# A helical minibinder against a Vibrio DUF2543 protein

A phenylalanine beside a pair of aspartates marked one end of the binding site on the target, a DUF2543 family protein from Vibrio. From there, helices 2 and 3 of a 78-residue minibinder lay along the target's helices. All structures and outcomes described here were computed, and none was measured by experiment.

Target sequence: MNESRTPQQNELMDKYYRPVNGSQQRSYDARTDLESHIMKVISKLEYSIDLFDDAIFSATEELESIDMDGQRKEDLLEVIHSLECDKSDFENQKICIERGMEEMCDRFEIETD

Starting binder: SEEMMAYLRSILEEIDALVDKMKKPRYKKAAKKVVAALYNLVDFLQKQLDAGVPEVEDMMEIVANELEALKEQYAKRQ

This is the structural model for those sequences.
Amino acid sequence: MNESRTPQQNELMDKYYRPVNGSQQRSYDARTDLESHIMKVISKLEYSIDLFDDAIFSATEELESIDMDGQRKEDLLEVIHSLECDKSDFENQKICIERGMEEMCDRFEIETD
Amino acid sequence: SEEMMAYLRSILEEIDALVDKMKKPRYKKAAKKVVAALYNLVDFLQKQLDAGVPEVEDMMEIVANELEALKEQYAKRQ
Repeated sequence: MNESRTPQQNELMDKYYRPVNGSQQRSYDARTDLESHIMKVISKLEYSIDLFDDAIFSATEELESIDMDGQRKEDLLEVIHSLECDKSDFENQKICIERGMEEMCDRFEIETD
Repeated sequence: SEEMMAYLRSILEEIDALVDKMKKPRYKKAAKKVVAALYNLVDFLQKQLDAGVPEVEDMMEIVANELEALKEQYAKRQ
């Protein structure tokens, strides 16, 4: 089984997959790297949302304890509500950053014709 | 431009100050991680500006809009 490329195939791959000049290569690298940095911000937001979810889950399990009195139960409900509001803040921040990511992808996408 | 970079850093410093005033430890800890990632993003943009990347002005504009929106959200939590 022969799996080598011809010299002509190599030339075509170079022509259509290599940036035209150093300025264009630098611009392409910058766009990809920008996406990566914005995705790191989104990742921190997702991690924060998960931390609040873990706290809400633990507080909800405590709420279901059979030995909890009425005042402690009401206090815990207020804590759960506060955690849910805080989680929602980070969800809203993530939505904001995701909209910026969408604008970046639209503005910097390379046409492939 | 260096003027847009100064604007970005100013917004980010305001966000950082808002987070430093927060009293809820879990919220503050989460917000500090976001701020750290934002500093890395702005430092990346500084490197692109220094390297003369043509799109850097558009990149900074997008990030500035994101930072302004985040600043408003953190300000509401004061």

Each mutant carried substitutions in the binder and was compared with its parent, the best design up to that point.

## The Phe90 patch and the helices around it

The first mutant changed alanine 30 to leucine and glutamate 55 to aspartate. The alanine had touched target Phe90, while the glutamate had met target Ser27, Arg31 and Phe108. The pair was predicted to be advantageous and became the parent. Leu30 reached target Tyr47, Ser48, Leu51 and Phe52 as well as Phe90; Asp55 kept the Arg31 salt bridge but lost the Ser27 hydrogen bond. Filling an aromatic pocket plausibly helped, although neither substitution was tested alone.

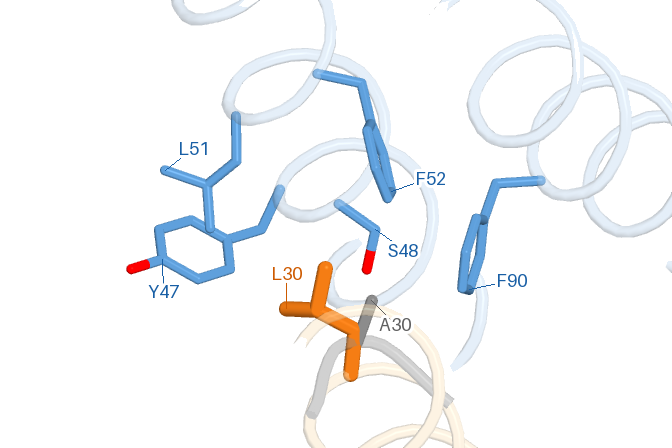
Alanine 30 to leucine among target Tyr47, Leu51, Phe52 and Phe90, with the old side chain gray, the new orange and target residues blue. The close-ups each come from a single predicted structure, whose polar contacts are dashed; the text follows the consensus of the predictions, so the two can differ.

Valine 63 to asparagine altered a helix 3 residue that grazed target Leu34. This was predicted to be severely damaging. Asn63 found no lasting partner, the binder shifted, and its Tyr27 lost a hydrogen bond to target Asp89. A polar amide may have disturbed the binder's own packing.

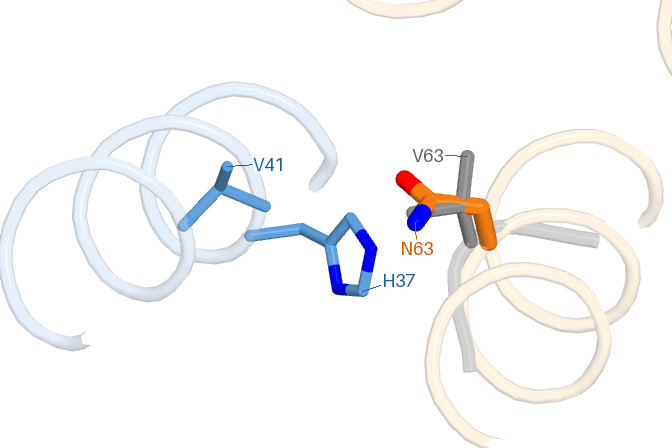
Valine 63 to asparagine with target His37 and Val41, the parent overlaid on the new pose.

Alanine 31 to serine added a hydroxyl at the fringe of target Phe90. The change was predicted to be highly damaging. The binder docked differently, with Ser31 near target Phe108, perhaps because the original setting offered a hydroxyl no partner.

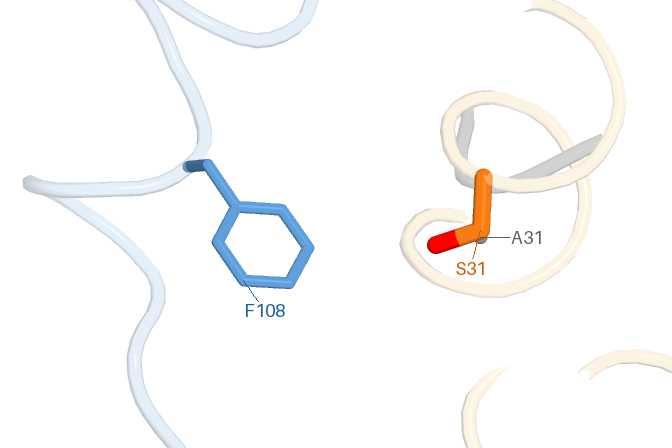
Alanine 31 to serine near target Phe108, the parent overlaid on the new pose.

Tyrosine 27 to histidine was then paired with alanine 31 to serine. The tyrosine had rested against target Asp86, Asp89 and Phe90. The combination was predicted to be severely damaging, and no reliable binding arrangement emerged. Serine alone could account for the setback, leaving histidine's effect unknown.

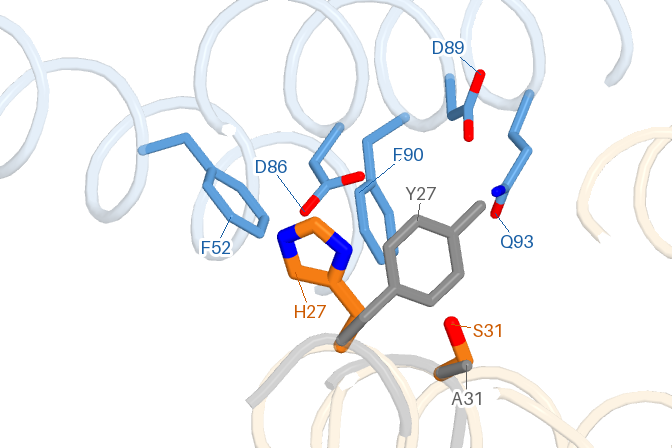
Tyrosine 27 to histidine and alanine 31 to serine, overlaid on the parent's pose by target Asp86, Asp89 and Phe90.

Tyrosine 27 to methionine came with glutamate 61 to lysine, replacing the hydrogen-bond donor to target Asp89 and a salt-bridge partner of target Arg107. Together they were predicted to be tolerated, without gain, and were not kept. Both polar links disappeared, but Met27 touched target Phe52, Asp86 and Phe90, suggesting that nonpolar packing could suffice there.

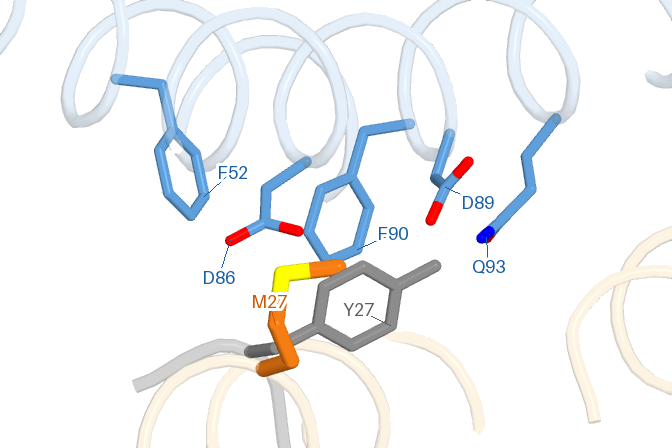
Tyrosine 27 to methionine beside target Phe52, Asp86, Asp89 and Phe90.

Lysine 24 to isoleucine replaced a loop residue that hydrogen-bonded to target Ser82 and paired with target Asp86. Predicted binding was essentially unchanged, and the parent stood. Ile24 made no persistent contact; the lysine's links were probably worth little in competition with water.

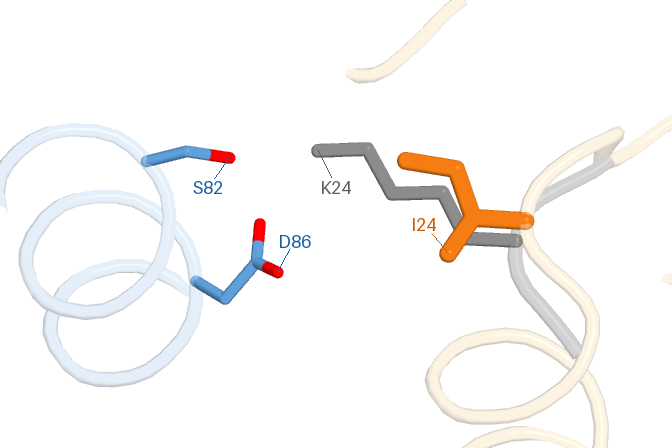
Lysine 24 to isoleucine near target Ser82 and Asp86.

The next mutant combined alanine 31 to methionine, beside target Phe90, with isoleucine 62 to valine, against target Gly100, Glu103, Met104 and Arg107. It was predicted to be damaging. Val62 kept those neighbors and Met31 engaged target Phe90 and Gln93, so the contacts did not explain the decline.

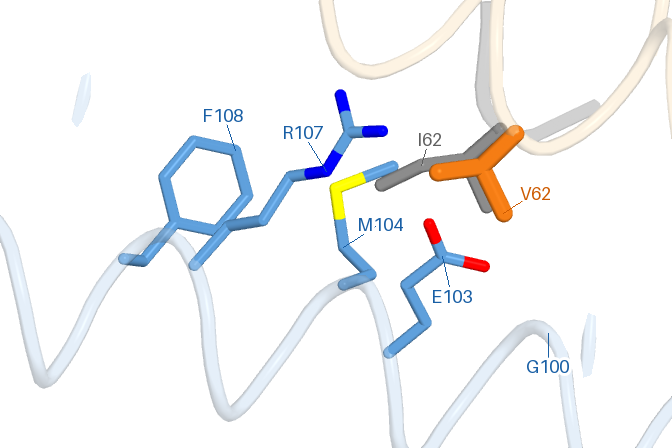
Isoleucine 62 to valine against target Gly100, Glu103, Met104 and Arg107.

Arginine 26 to methionine accompanied alanine 31 to serine. In the parent, this arginine only brushed target Leu51, Phe52, Ala55 and Leu83. The pair was predicted to be strongly damaging. Met26 lay against target Phe52 and Ser31 stayed near target Phe90; given its effect alone, serine was the likelier cause.

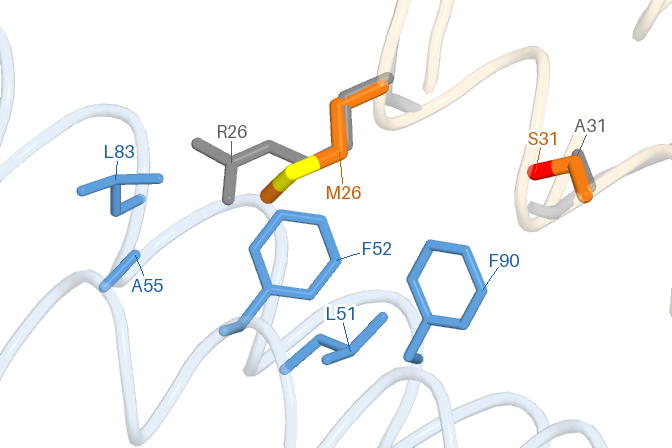
Arginine 26 to methionine and alanine 31 to serine near target Leu51, Phe52 and Phe90.

## Along the target's His37 helix

Leucine 41 to aspartate was joined by tyrosine 74 to threonine. The leucine had touched target His37 and Ile38, and the tyrosine had hydrogen-bonded to target Gln93. The mutant was predicted to be tolerated but was not adopted. Asp41 retained only His37, and Thr74 had no regular partner. New contacts elsewhere, including a binder backbone hydrogen bond to target Arg26, may have compensated.

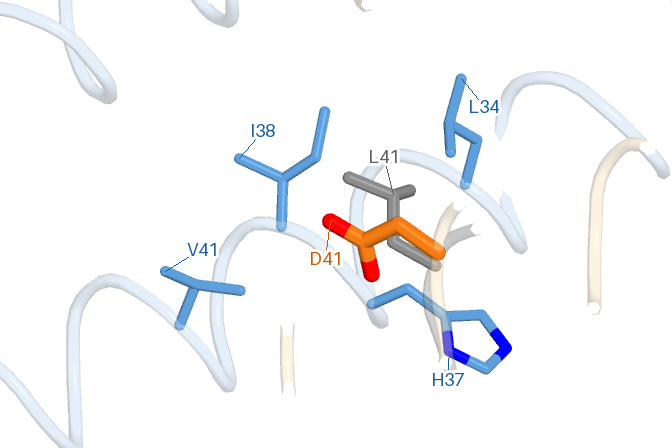
Leucine 41 to aspartate beside target Leu34, His37, Ile38 and Val41.

Phenylalanine 44 to leucine and leucine 70 to phenylalanine were made together. Phe44 had covered target Ala30, Asp33, Leu34 and His37, while Leu70 met target Gln93. The exchange was predicted to be severely damaging. The binder was rearranged, with Leu44 at target Asp89 and Phe90, and Phe70 at target Leu34, His37 and Ile38. Possibly the new ring could not fit the original arrangement.

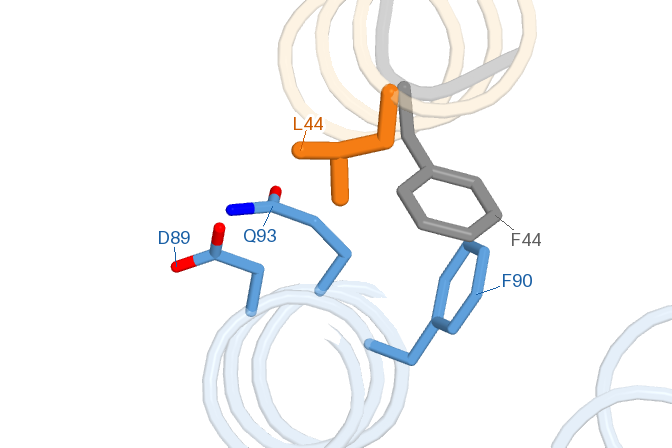
Phenylalanine 44 to leucine by target Asp89, Phe90 and Gln93, the parent overlaid on the new pose.

Valine 34 to tryptophan, at a contact with target Leu45, was coupled with proline 54 to asparagine, in a loop skimming target Ser23 and Ser27. This was predicted to be highly damaging, and the binder could not be placed with confidence. Crowding by the indole or a loosened loop could each have been responsible.

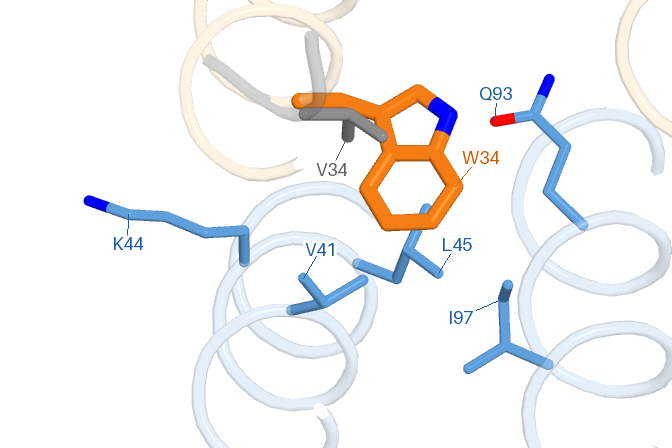
Valine 34 to tryptophan with target Val41, Lys44, Leu45 and Ile97.

## The rim of the interface

Alanine 69 to glutamate lengthened a side chain just within reach of target Cys96. It was predicted to be neutral and was not retained. Glu69 settled against the cysteine, but binder Asp55 and Asp58 came near target Glu111, where repulsion may have offset any benefit.

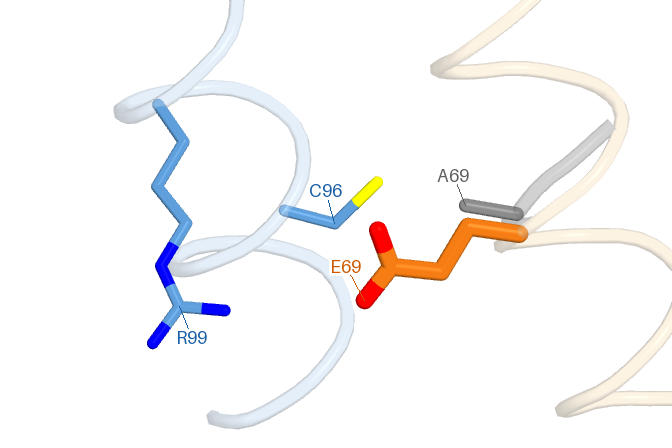
Alanine 69 to glutamate near target Cys96 and Arg99.

Aspartate 55 to leucine replaced the residue that paired with target Arg31 and touched target Phe108. The substitution was predicted to be severely damaging, leaving no dependable docking. Since both glutamate and aspartate had supported a complex, the charge probably mattered, whether for Arg31 or for stabilizing the start of binder helix 3.

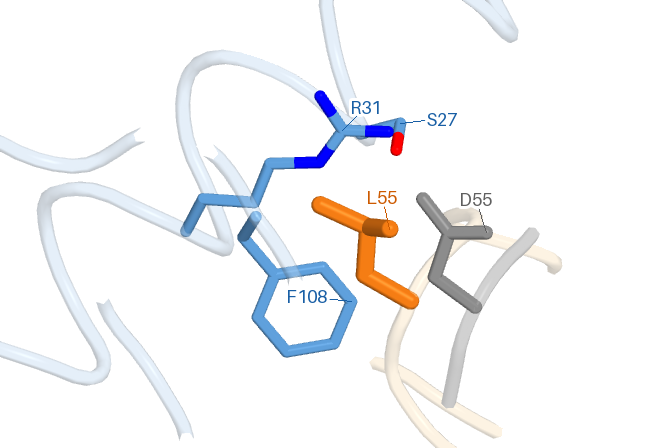
Aspartate 55 to leucine, overlaid on the parent's pose by target Ser27, Arg31 and Phe108.

Alanine 51 to glutamine changed the end of helix 2, in glancing contact with target Arg26. It was predicted to be tolerated, and the parent remained. The longer side chain engaged the arginine no more closely.

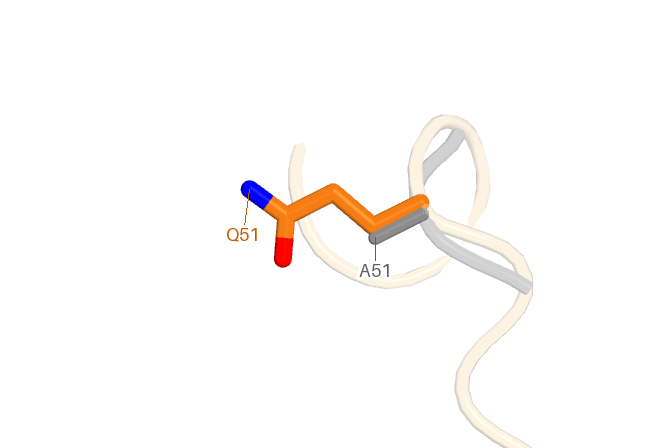
Alanine 51 to glutamine, with no target residue near enough to draw.

Alanine 51 to serine put a small polar group at the same spot. Predicted binding again hardly moved, and alanine stayed. Ser51 also merely skirted target Arg26, suggesting a position facing mostly solvent.

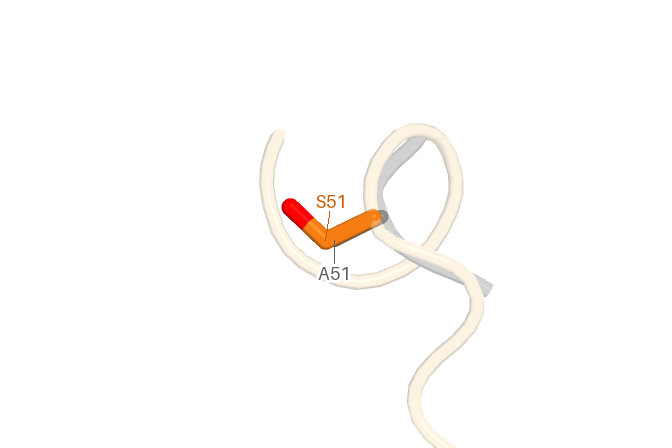
Alanine 51 to serine, with no target residue within drawing range.

## The central nonpolar strip and its flanks

Leucine 38 to methionine altered a contact with target Val41. This was predicted to be strongly damaging. Met38 still touched the valine, but the binder sat differently. That contact offered no explanation, though leucine's branched shape may have helped hold the helices in register.

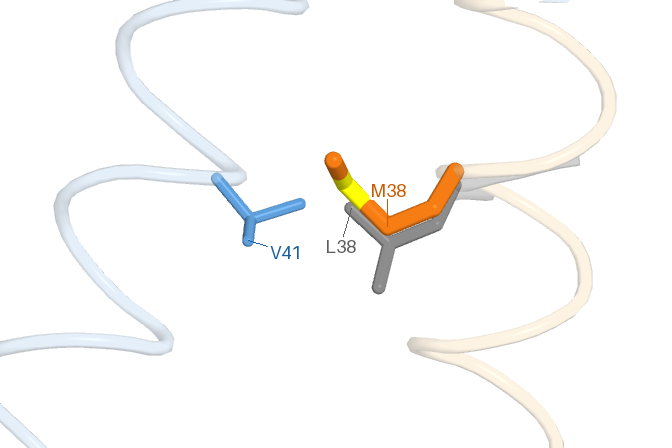
Leucine 38 to methionine at target Val41, the parent overlaid on the new pose.

Glutamate 66 to methionine changed a residue lying over target Ile97 and Gly100. The substitution was predicted to be advantageous, and this mutant became the parent. Met66 kept both neighbors and added target Ile38, although binder Gln73 lost its hydrogen bonds to the target backbone. A flexible hydrophobic chain probably suited this surface better than a carboxylate, which is costly to strip of water.

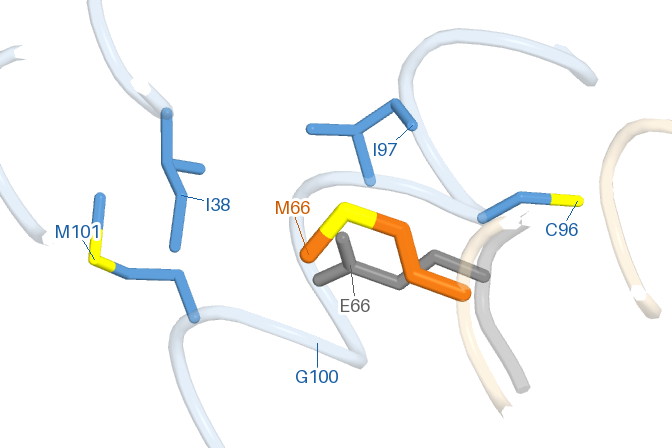
Glutamate 66 to methionine among target Ile38, Ile97, Gly100 and Met101.

Phenylalanine 44 to leucine was next made alone, replacing the ring over target Ala30, Asp33, Leu34 and His37. It was predicted to be tolerated, though not carried forward. Leu44 held all but Ala30, and binder Leu41 and Leu45 closed onto target Leu34. This pointed to Phe70 as the trouble in the earlier pair, although the parents differed.

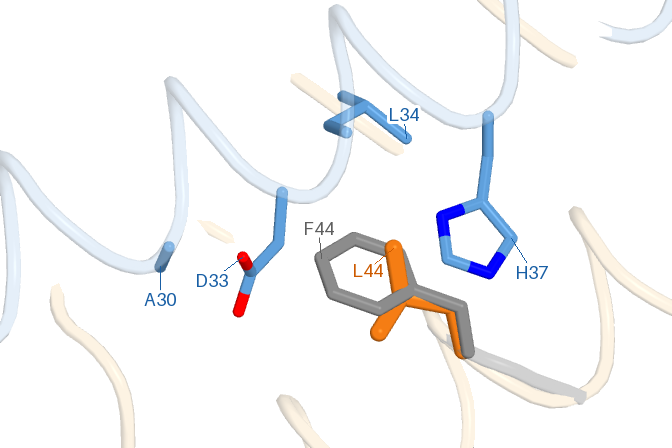
Phenylalanine 44 to leucine against target Ala30, Asp33, Leu34 and His37.

Tyrosine 27 to leucine replaced a side chain that now hydrogen-bonded to both Asp89 and Gln93 of the target. The change was predicted to be neutral, so tyrosine stayed. Like methionine before it, Leu27 touched target Phe52, Asp86 and Phe90, again implying that packing could stand in for the hydrogen bonds.

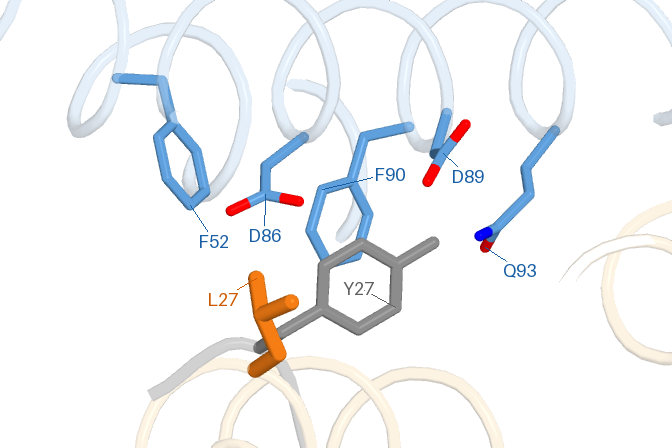
Tyrosine 27 to leucine beside target Phe52, Asp86, Asp89, Phe90 and Gln93.

## The interface as a whole

The best design carried alanine 30 to leucine, glutamate 55 to aspartate and glutamate 66 to methionine. It was predicted to be far better than the start, with a confidently modelled interface.

Final binder: SEEMMAYLRSILEEIDALVDKMKKPRYKKLAKKVVAALYNLVDFLQKQLDAGVPDVEDMMEIVANMLEALKEQYAKRQ

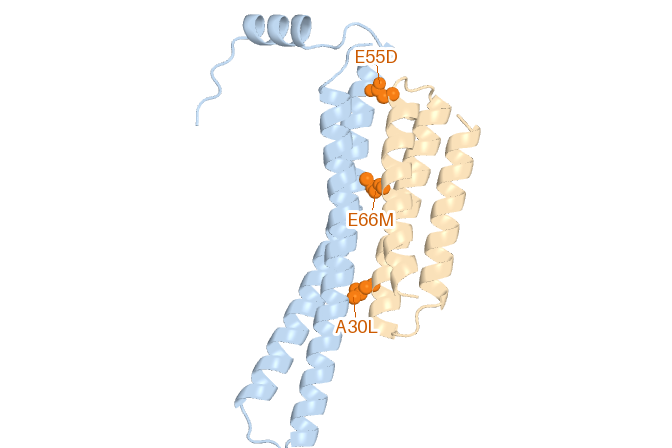
The final complex, with the target pale blue, the binder pale orange and the substituted side chains as orange spheres.

The predictions favored a run of nonpolar side chains along both binder helices: Leu30 in the pocket formed by target Tyr47, Phe52 and Phe90, Met66 between target Ile38 and Ile97, and phenylalanine or leucine at position 44 over target Leu34 and His37. Binder position 27 accepted tyrosine, methionine or leucine. Near target Arg31 and Phe108, the favored designs kept an acid at position 55, alongside the packing of binder Met59 and Ile62. Polar links from binder positions 24, 61 and 74 appeared dispensable, and positions 51 and 69 were permissive.

The predictions disfavored serine at binder position 31, asparagine at 63, methionine at 38 and leucine at 55. Larger rings at 34 and 70 were also suspect, though seen only in double mutants. Overall, they favored extending hydrophobic side chains onto the target's nonpolar patches while preserving binder Ala31 and Val63, which scarcely met the target yet appeared to keep the binder in place.